Nanobody variants against endoribonuclease YbeY

A loop phenylalanine, with nanobody side chains gathered around it, is the most distinctive residue of this site on the bacterial endoribonuclease YbeY. The site also takes in strands bearing charged and nonpolar residues, and a helix bearing a tyrosine. All structures and outcomes here are computed, so each verdict comes from a prediction and none from an experiment.

Target sequence: MALSFRNQQKIIPIDTRTLRKTQQRLLAALDCRNCELSVRIVDDAHIRRLNAQYRGIDRPTDVLAFPMREGAFAHLHPQLLGDIVISAETAQRQAHARRHSLTAELTHLLIHGTLHLLGYDHEISPVDARLMRAKERDLWRLVAPMVMVSAERQSPAPQRQPSTPGRQSEP

Starting nanobody (VHH): QLQLVESGGGLVQAGGSLRLSCTASGSVITMGWFRQGPGKEREFVAYIHLISSPTYYADSVKGRFTISRDNAKNTLYLQMNSLKSEDTAVYYCAAQYISDPLSAVWGKGTRVTVSS

Folding the sequences together gives this model.
Amino acid sequence: MALSFRNQQKIIPIDTRTLRKTQQRLLAALDCRNCELSVRIVDDAHIRRLNAQYRGIDRPTDVLAFPMREGAFAHLHPQLLGDIVISAETAQRQAHARRHSLTAELTHLLIHGTLHLLGYDHEISPVDARLMRAKERDLWRLVAPMVMVSAERQSPAPQRQPSTPGRQSEP
Amino acid sequence: QLQLVESGGGLVQAGGSLRLSCTASGSVITMGWFRQGPGKEREFVAYIHLISSPTYYADSVKGRFTISRDNAKNTLYLQMNSLKSEDTAVYYCAAQYISDPLSAVWGKGTRVTVSS
């Protein structure tokens, strides 16, 4: 198993165990059981530095994805998908605004980031955006039972349909 | 402009060690070392992915070579130990930049000669 899932912040409590299992389930459903992937949960300061360095945008964002399948070295390790970096603080604010649990919001960000690593891009065309949204819905349906159990421990307002979070853009 | 500057090549006896350096200008996602021996095609040696920092090595150098990076200096290193005559090659630094991730930027190369 080549999933590296690490919580690198201590500001917001997160259910790392549920999120790791969820990410493993997502990879299996995407025929990527043997893929290498790094997920890091960080704070706003950390993701702001990455966003400034890699996208030229000096502010926090919810998720950054760094695909390896699209780069100059993609052929060297075709099983390496890349990295997903998520801000727990931004995710918490979005979960509150969207009236669902933090674990649910983090799961939506994981789905979004994973699809970007696999080459989906909702900013290319309306057709591509529709395809990505449809895939996100299918994957959410698959993992929602695991996430709903975790959500009972977060005590948030009743869940409603989440919005697609922000994403990495071209440099 | 986007540039990679290599250093550290030279002549060394078999069993010896060398350390190569490569300094990058600009923001890189992945950096690595490739080499081209006499009469051979360029081959992969090692690379490091900079967000999660996993390292990858060609089988021929595992256990002998170590890739590392100094983020403050934007510099990639290749520590080469237990050198063999087959390690004789021009060693090239290569990088994938965020500004143009589909293309690699290559250094001019640094020559390593391992004498028996």

Numbering runs sequentially along each chain and follows no antibody scheme. Each variant makes one replacement in the parent, the best design so far, and is compared with it.

Variant 1. Changing binder Ala94 to Tyr, at the base of CDR3, is predicted to weaken binding. The alanine methyl group rests against target Phe73. The tyrosine variant cannot be placed reliably, so its contacts are unknown, but a ring may simply be too large for this space.

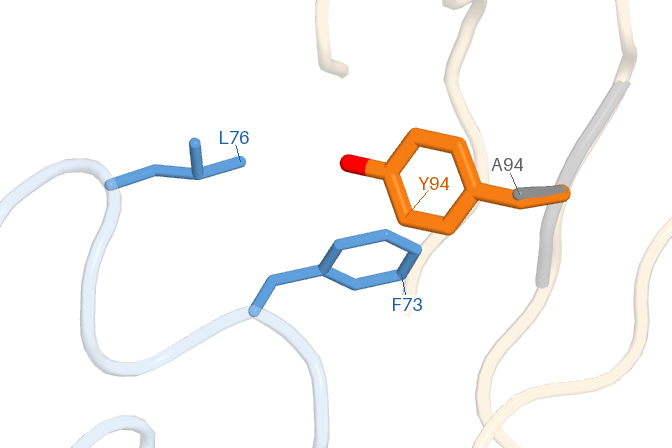
Ala94 to Tyr, laid onto the parent's pose, with the old side chain gray, the new one orange, and target Phe73 and Leu76 blue. These views use one predicted model apiece and draw its polar contacts as dashes; the text counts only contacts that most of the models share.

Variant 2. Binder Leu102 to Ile, in CDR3, leaves computed binding about the same. Leucine only grazes target Glu70 and Ala72, whereas the isoleucine backbone hydrogen-bonds to that of Ala72. The backbone of binder Ile51 also gains a bond to target Arg40. Neither addition brings a clear benefit, and leucine stays.

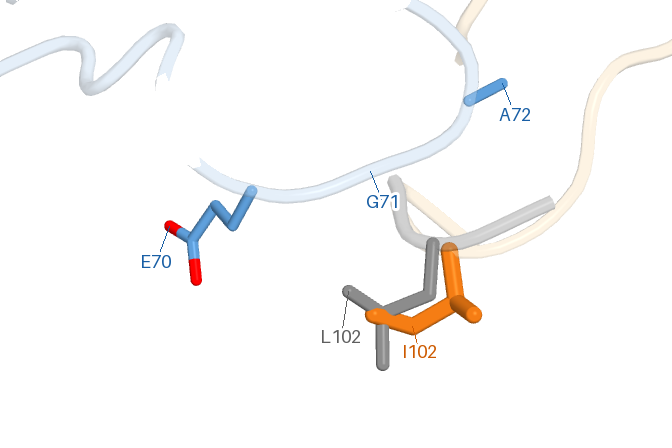
Leu102 to Ile beside target Glu70, Gly71 and Ala72.

Variant 3. With binder His49 to Arg, in CDR2, computed binding goes up sharply. Histidine lies against target Met68 and hydrogen-bonds to Asp83. Arginine keeps the Met68 contact, forms a salt bridge with Asp83 and donates a hydrogen bond to the backbone of target Phe66. Its reach and positive charge probably suit this acidic spot on the strands. Binder Tyr47 also meets target Phe73, and this variant becomes the parent.

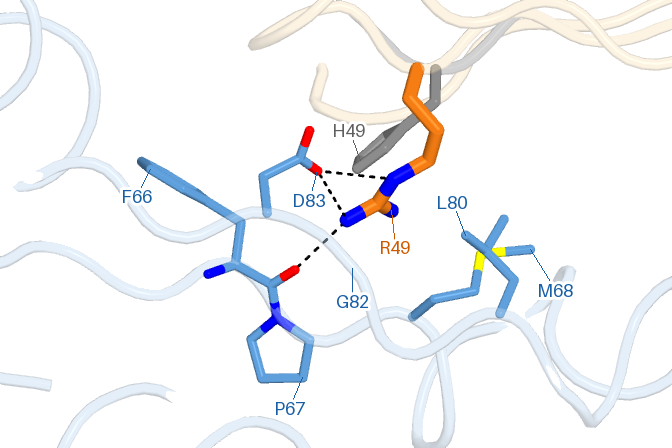
His49 to Arg among target Phe66, Pro67, Met68, Leu80, Gly82 and Asp83.

Variant 4. Binder Thr30 to Ile, in CDR1, performs on a par with the parent in silico. Both residues touch target Phe73, and the more hydrophobic isoleucine also reaches Met68, while binder Gln96 picks up target Gly71 and Ala72. Either branched side chain seems acceptable, and threonine remains.

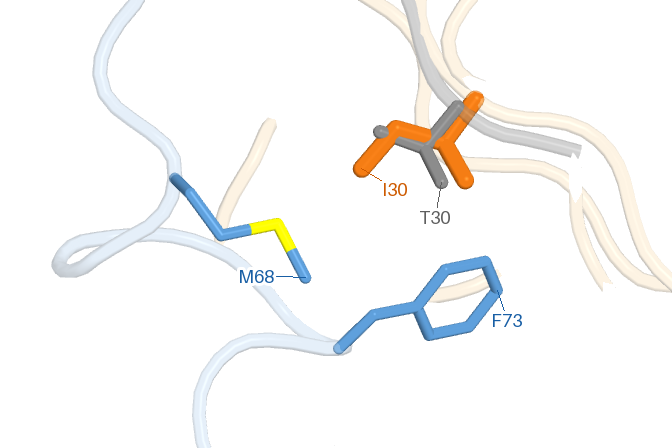
Thr30 to Ile next to target Met68 and Phe73.

Variant 5. Shortening binder Ile51 to Val, in CDR2, has little effect on predicted binding. Valine touches the same target residues as isoleucine, namely Tyr54, Phe66 and Asp83, which may be why the missing carbon matters so little. The parent is unchanged.

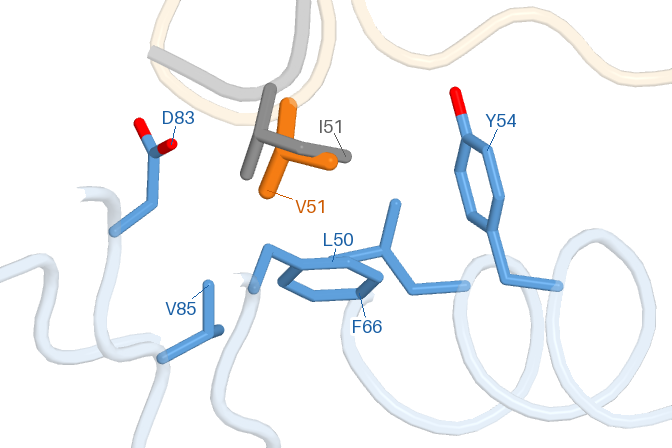
Ile51 to Val with target Leu50, Tyr54, Phe66, Asp83 and Val85.

Variant 6. Binder Arg49 to Thr is predicted to weaken binding greatly. Threonine still touches target Met68 and hydrogen-bonds to Asp83, much as histidine does, but the salt bridge and the bond to the Phe66 backbone disappear. Nearby packing shifts as well. Together with variant 3, this suggests that a neutral hydrogen bond is a poor substitute for the charge and length of arginine, which is retained.

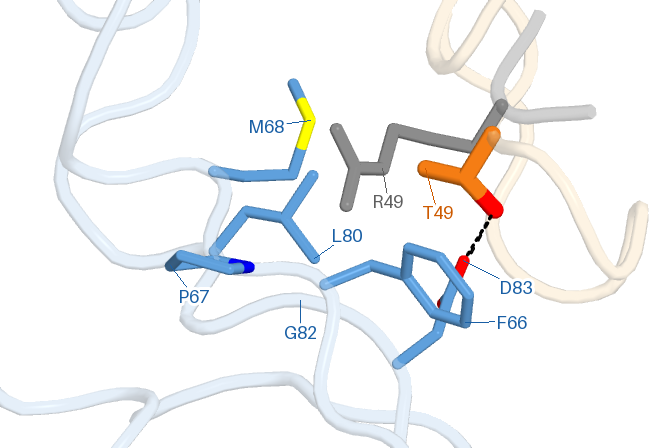
Arg49 to Thr among target Phe66, Pro67, Met68, Leu80, Gly82 and Asp83.

Variant 7. Binder Ser27 to Arg, in CDR1, underperforms in silico. Serine hydrogen-bonds to the backbone of target Gln53 and sits against target Tyr54, both on a helix. Arginine only brushes Gln53, and binder Ile29 loses contact with the tyrosine. A short side chain apparently lets this loop lie closer to the helix.

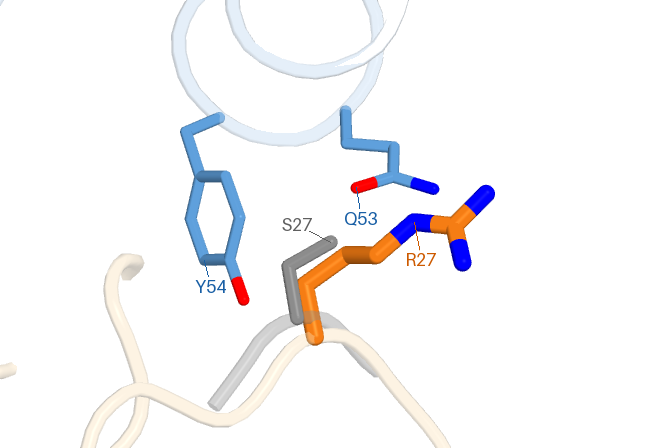
Ser27 to Arg near target Gln53 and Tyr54.

Variant 8. On changing binder Ile51 to Met, computed binding goes down. Methionine keeps the partners of isoleucine and adds target Leu50 and Val85. However, binder Ser27 parts from target Tyr54, and binder Pro101 loses its backbone bond to target Ala72. Since valine is tolerated, a compact, branched residue may seat the nanobody better than a long, flexible one.

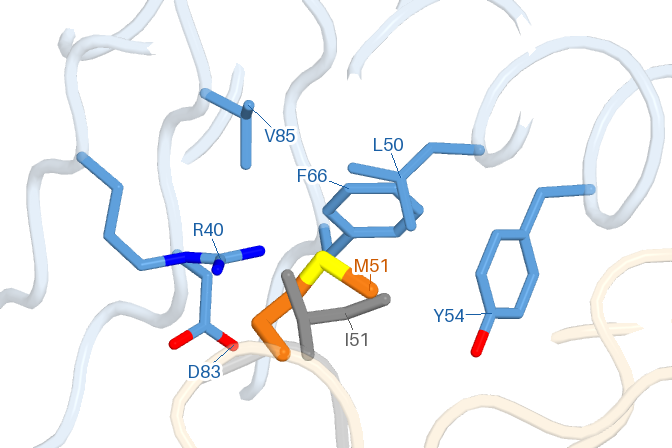
Ile51 to Met with target Arg40, Leu50, Tyr54, Phe66, Asp83 and Val85.

Variant 9. The replacement of binder Gln96 to Lys, in CDR3, is predicted to weaken binding. Glutamine leans on target Phe73. Lysine does too, while touching Ala72 and hydrogen-bonding to the backbones of Pro67 and Glu70. Meanwhile, binder Arg49 trades its bond to the backbone of target Phe66 for one to Gly82. That shift, or the cost of partly burying a charge, may outweigh the new bonds.

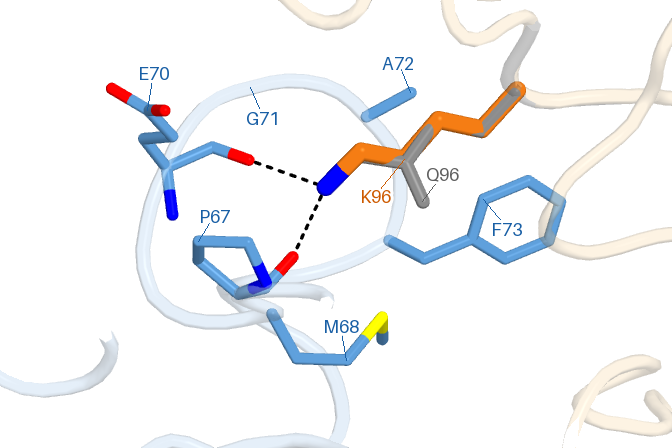
Gln96 to Lys beside target Pro67, Met68, Glu70, Gly71, Ala72 and Phe73.

Variant 10. Binder Leu102 to His roughly matches the parent in silico. In this parent, leucine rests on target Glu70, and histidine keeps that contact while adding a hydrogen bond to its backbone. As in variant 2, an extra bond to this target loop makes no clear difference, so leucine is kept.

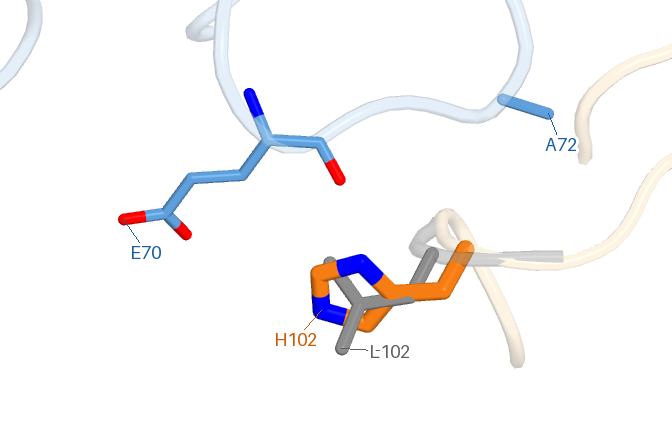
Leu102 to His near target Glu70 and Ala72.

Variant 11. Binder Ser52 to Leu, in CDR2, brings computed binding down. Serine touches target Arg40 and hydrogen-bonds to Asp83. Leucine lies against Ser38, Arg40 and Asp83, but its side chain cannot make that bond. Covering charged residues with hydrocarbon while removing a polar partner is the likely cost.

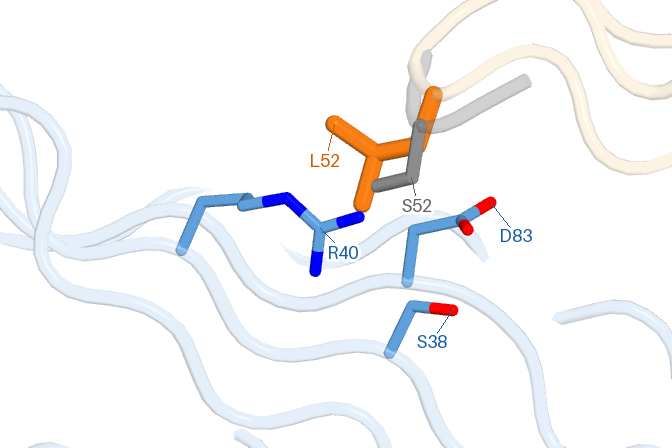
Ser52 to Leu with target Ser38, Arg40 and Asp83.

Variant 12. Changing binder Pro54 to Tyr, in CDR2, is predicted to strengthen binding. Proline hardly reaches target Ser38. Tyrosine spreads across target Glu36, His77 and Leu80 and hydrogen-bonds to Glu36 and His77. A ring tipped with a hydroxyl seems well matched to this partly polar patch, even though binder Tyr47 gives up its own bond to His77. This variant is the new parent.

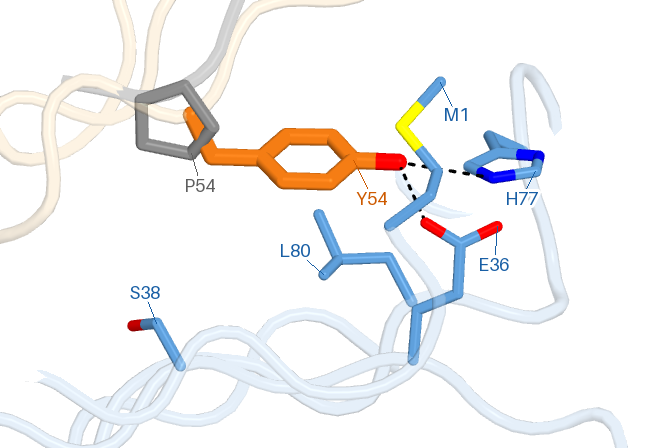
Pro54 to Tyr with target residues including Glu36, Ser38, His77 and Leu80.

Variant 13. With binder Ala104 to Asp, late in CDR3, computed binding holds about level. Alanine touches target Phe73, whereas aspartate meets Gly71 and Ala72 and hydrogen-bonds to the Ala72 backbone. Binder Pro101 loses its bond to that same residue, so gain and loss may cancel. Alanine stays.

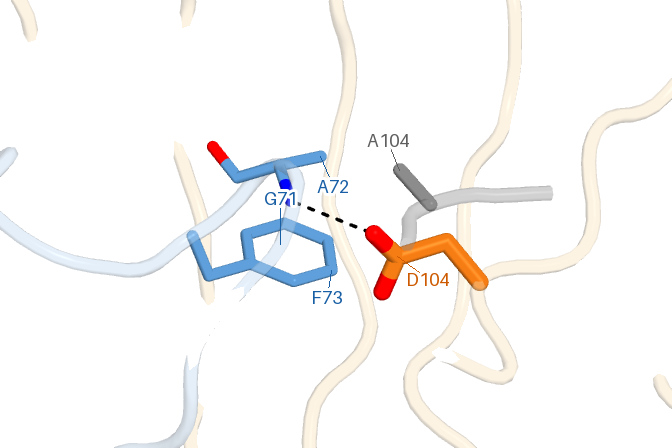
Ala104 to Asp beside target Gly71, Ala72 and Phe73.

Variant 14. Binder Val28 to Pro, in CDR1, outperforms the parent in silico. Both residues hydrogen-bond through their backbone to target Tyr54, and binder Ser27 actually loses its hold on that tyrosine and on the backbone of target Gln53. The contacts do not explain the gain, although proline may stiffen the loop in a useful shape. The replacement is carried forward.

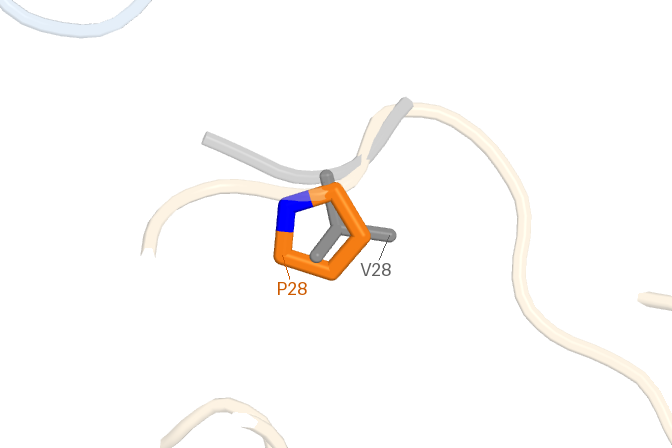
Val28 to Pro, with no target residue near enough to be drawn.

Variant 15. Trimming binder Ser53 to Gly, in CDR2, leaves predicted binding essentially unchanged. Neither residue makes lasting contact with the target, which is consistent with the result. The parent keeps serine.

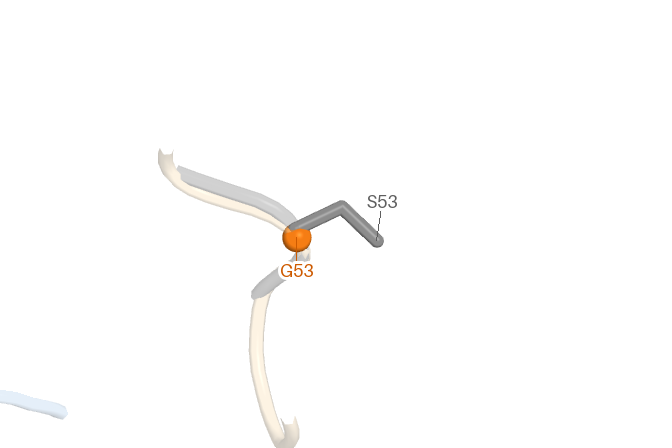
Ser53 to Gly, with no target residue within drawing range.

Variant 16. Binder Ser52 to Tyr underperforms by a wide margin in silico. Serine hydrogen-bonds to target Asp83 and, through its backbone, to Arg40. Tyrosine instead lies on Arg40 and Val85 and bonds to target His46. Binder Pro28 and Arg49 lose their bonds to target Tyr54 and Phe66, respectively, and binder Ile51 leaves Asp83. The bulky ring probably displaces the neighboring loops, and the replacement is dropped.

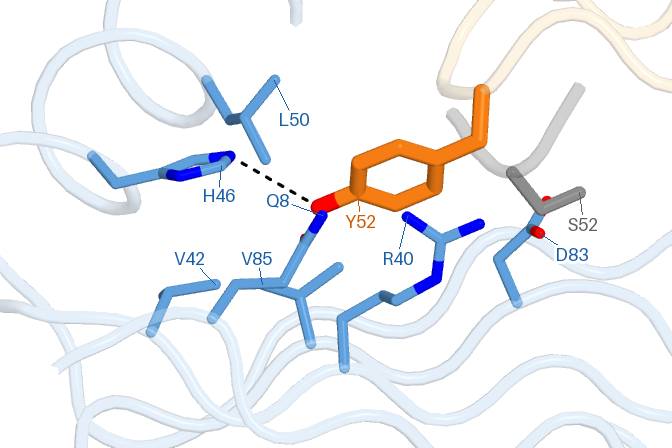
Ser52 to Tyr with target residues including Arg40, His46, Asp83 and Val85.

The best design overall is variant 14, which combines His49 to Arg, Pro54 to Tyr and Val28 to Pro. Its interface is modelled with confidence, and its predicted binding is far stronger than that of the starting nanobody.

Final sequence: QLQLVESGGGLVQAGGSLRLSCTASGSPITMGWFRQGPGKEREFVAYIRLISSYTYYADSVKGRFTISRDNAKNTLYLQMNSLKSEDTAVYYCAAQYISDPLSAVWGKGTRVTVSS

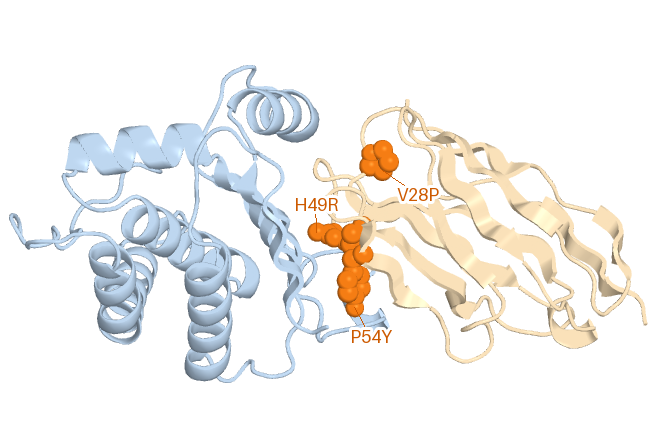
The whole final complex, with the target pale blue, the binder pale orange and the side chains that differ from the start as orange spheres.

Against this target, the predictions favor a binder that engages Asp83 through CDR2. This calls for a long, positive arginine at binder position 49, a small hydrogen-bonding serine at 52, and a compact isoleucine or valine at 51 against target Tyr54 and Phe66. Tyrosine at binder position 54 extends the interface over target Glu36, His77 and Leu80. In CDR1, serine is preferred to arginine at 27, and proline to valine at 28.

Binder Thr30, Phe34, Ala94, Gln96 and Ala104 surround target Phe73, while framework residues Phe44 and Tyr47, not varied here, cover target Leu76. Binder positions 30, 53, 102 and 104 tolerate the replacements tried. The predictions argue against shorter, neutral residues at 49, bulk at 52 or 94, methionine at 51 and lysine at 96, even where such a side chain touches more of the target.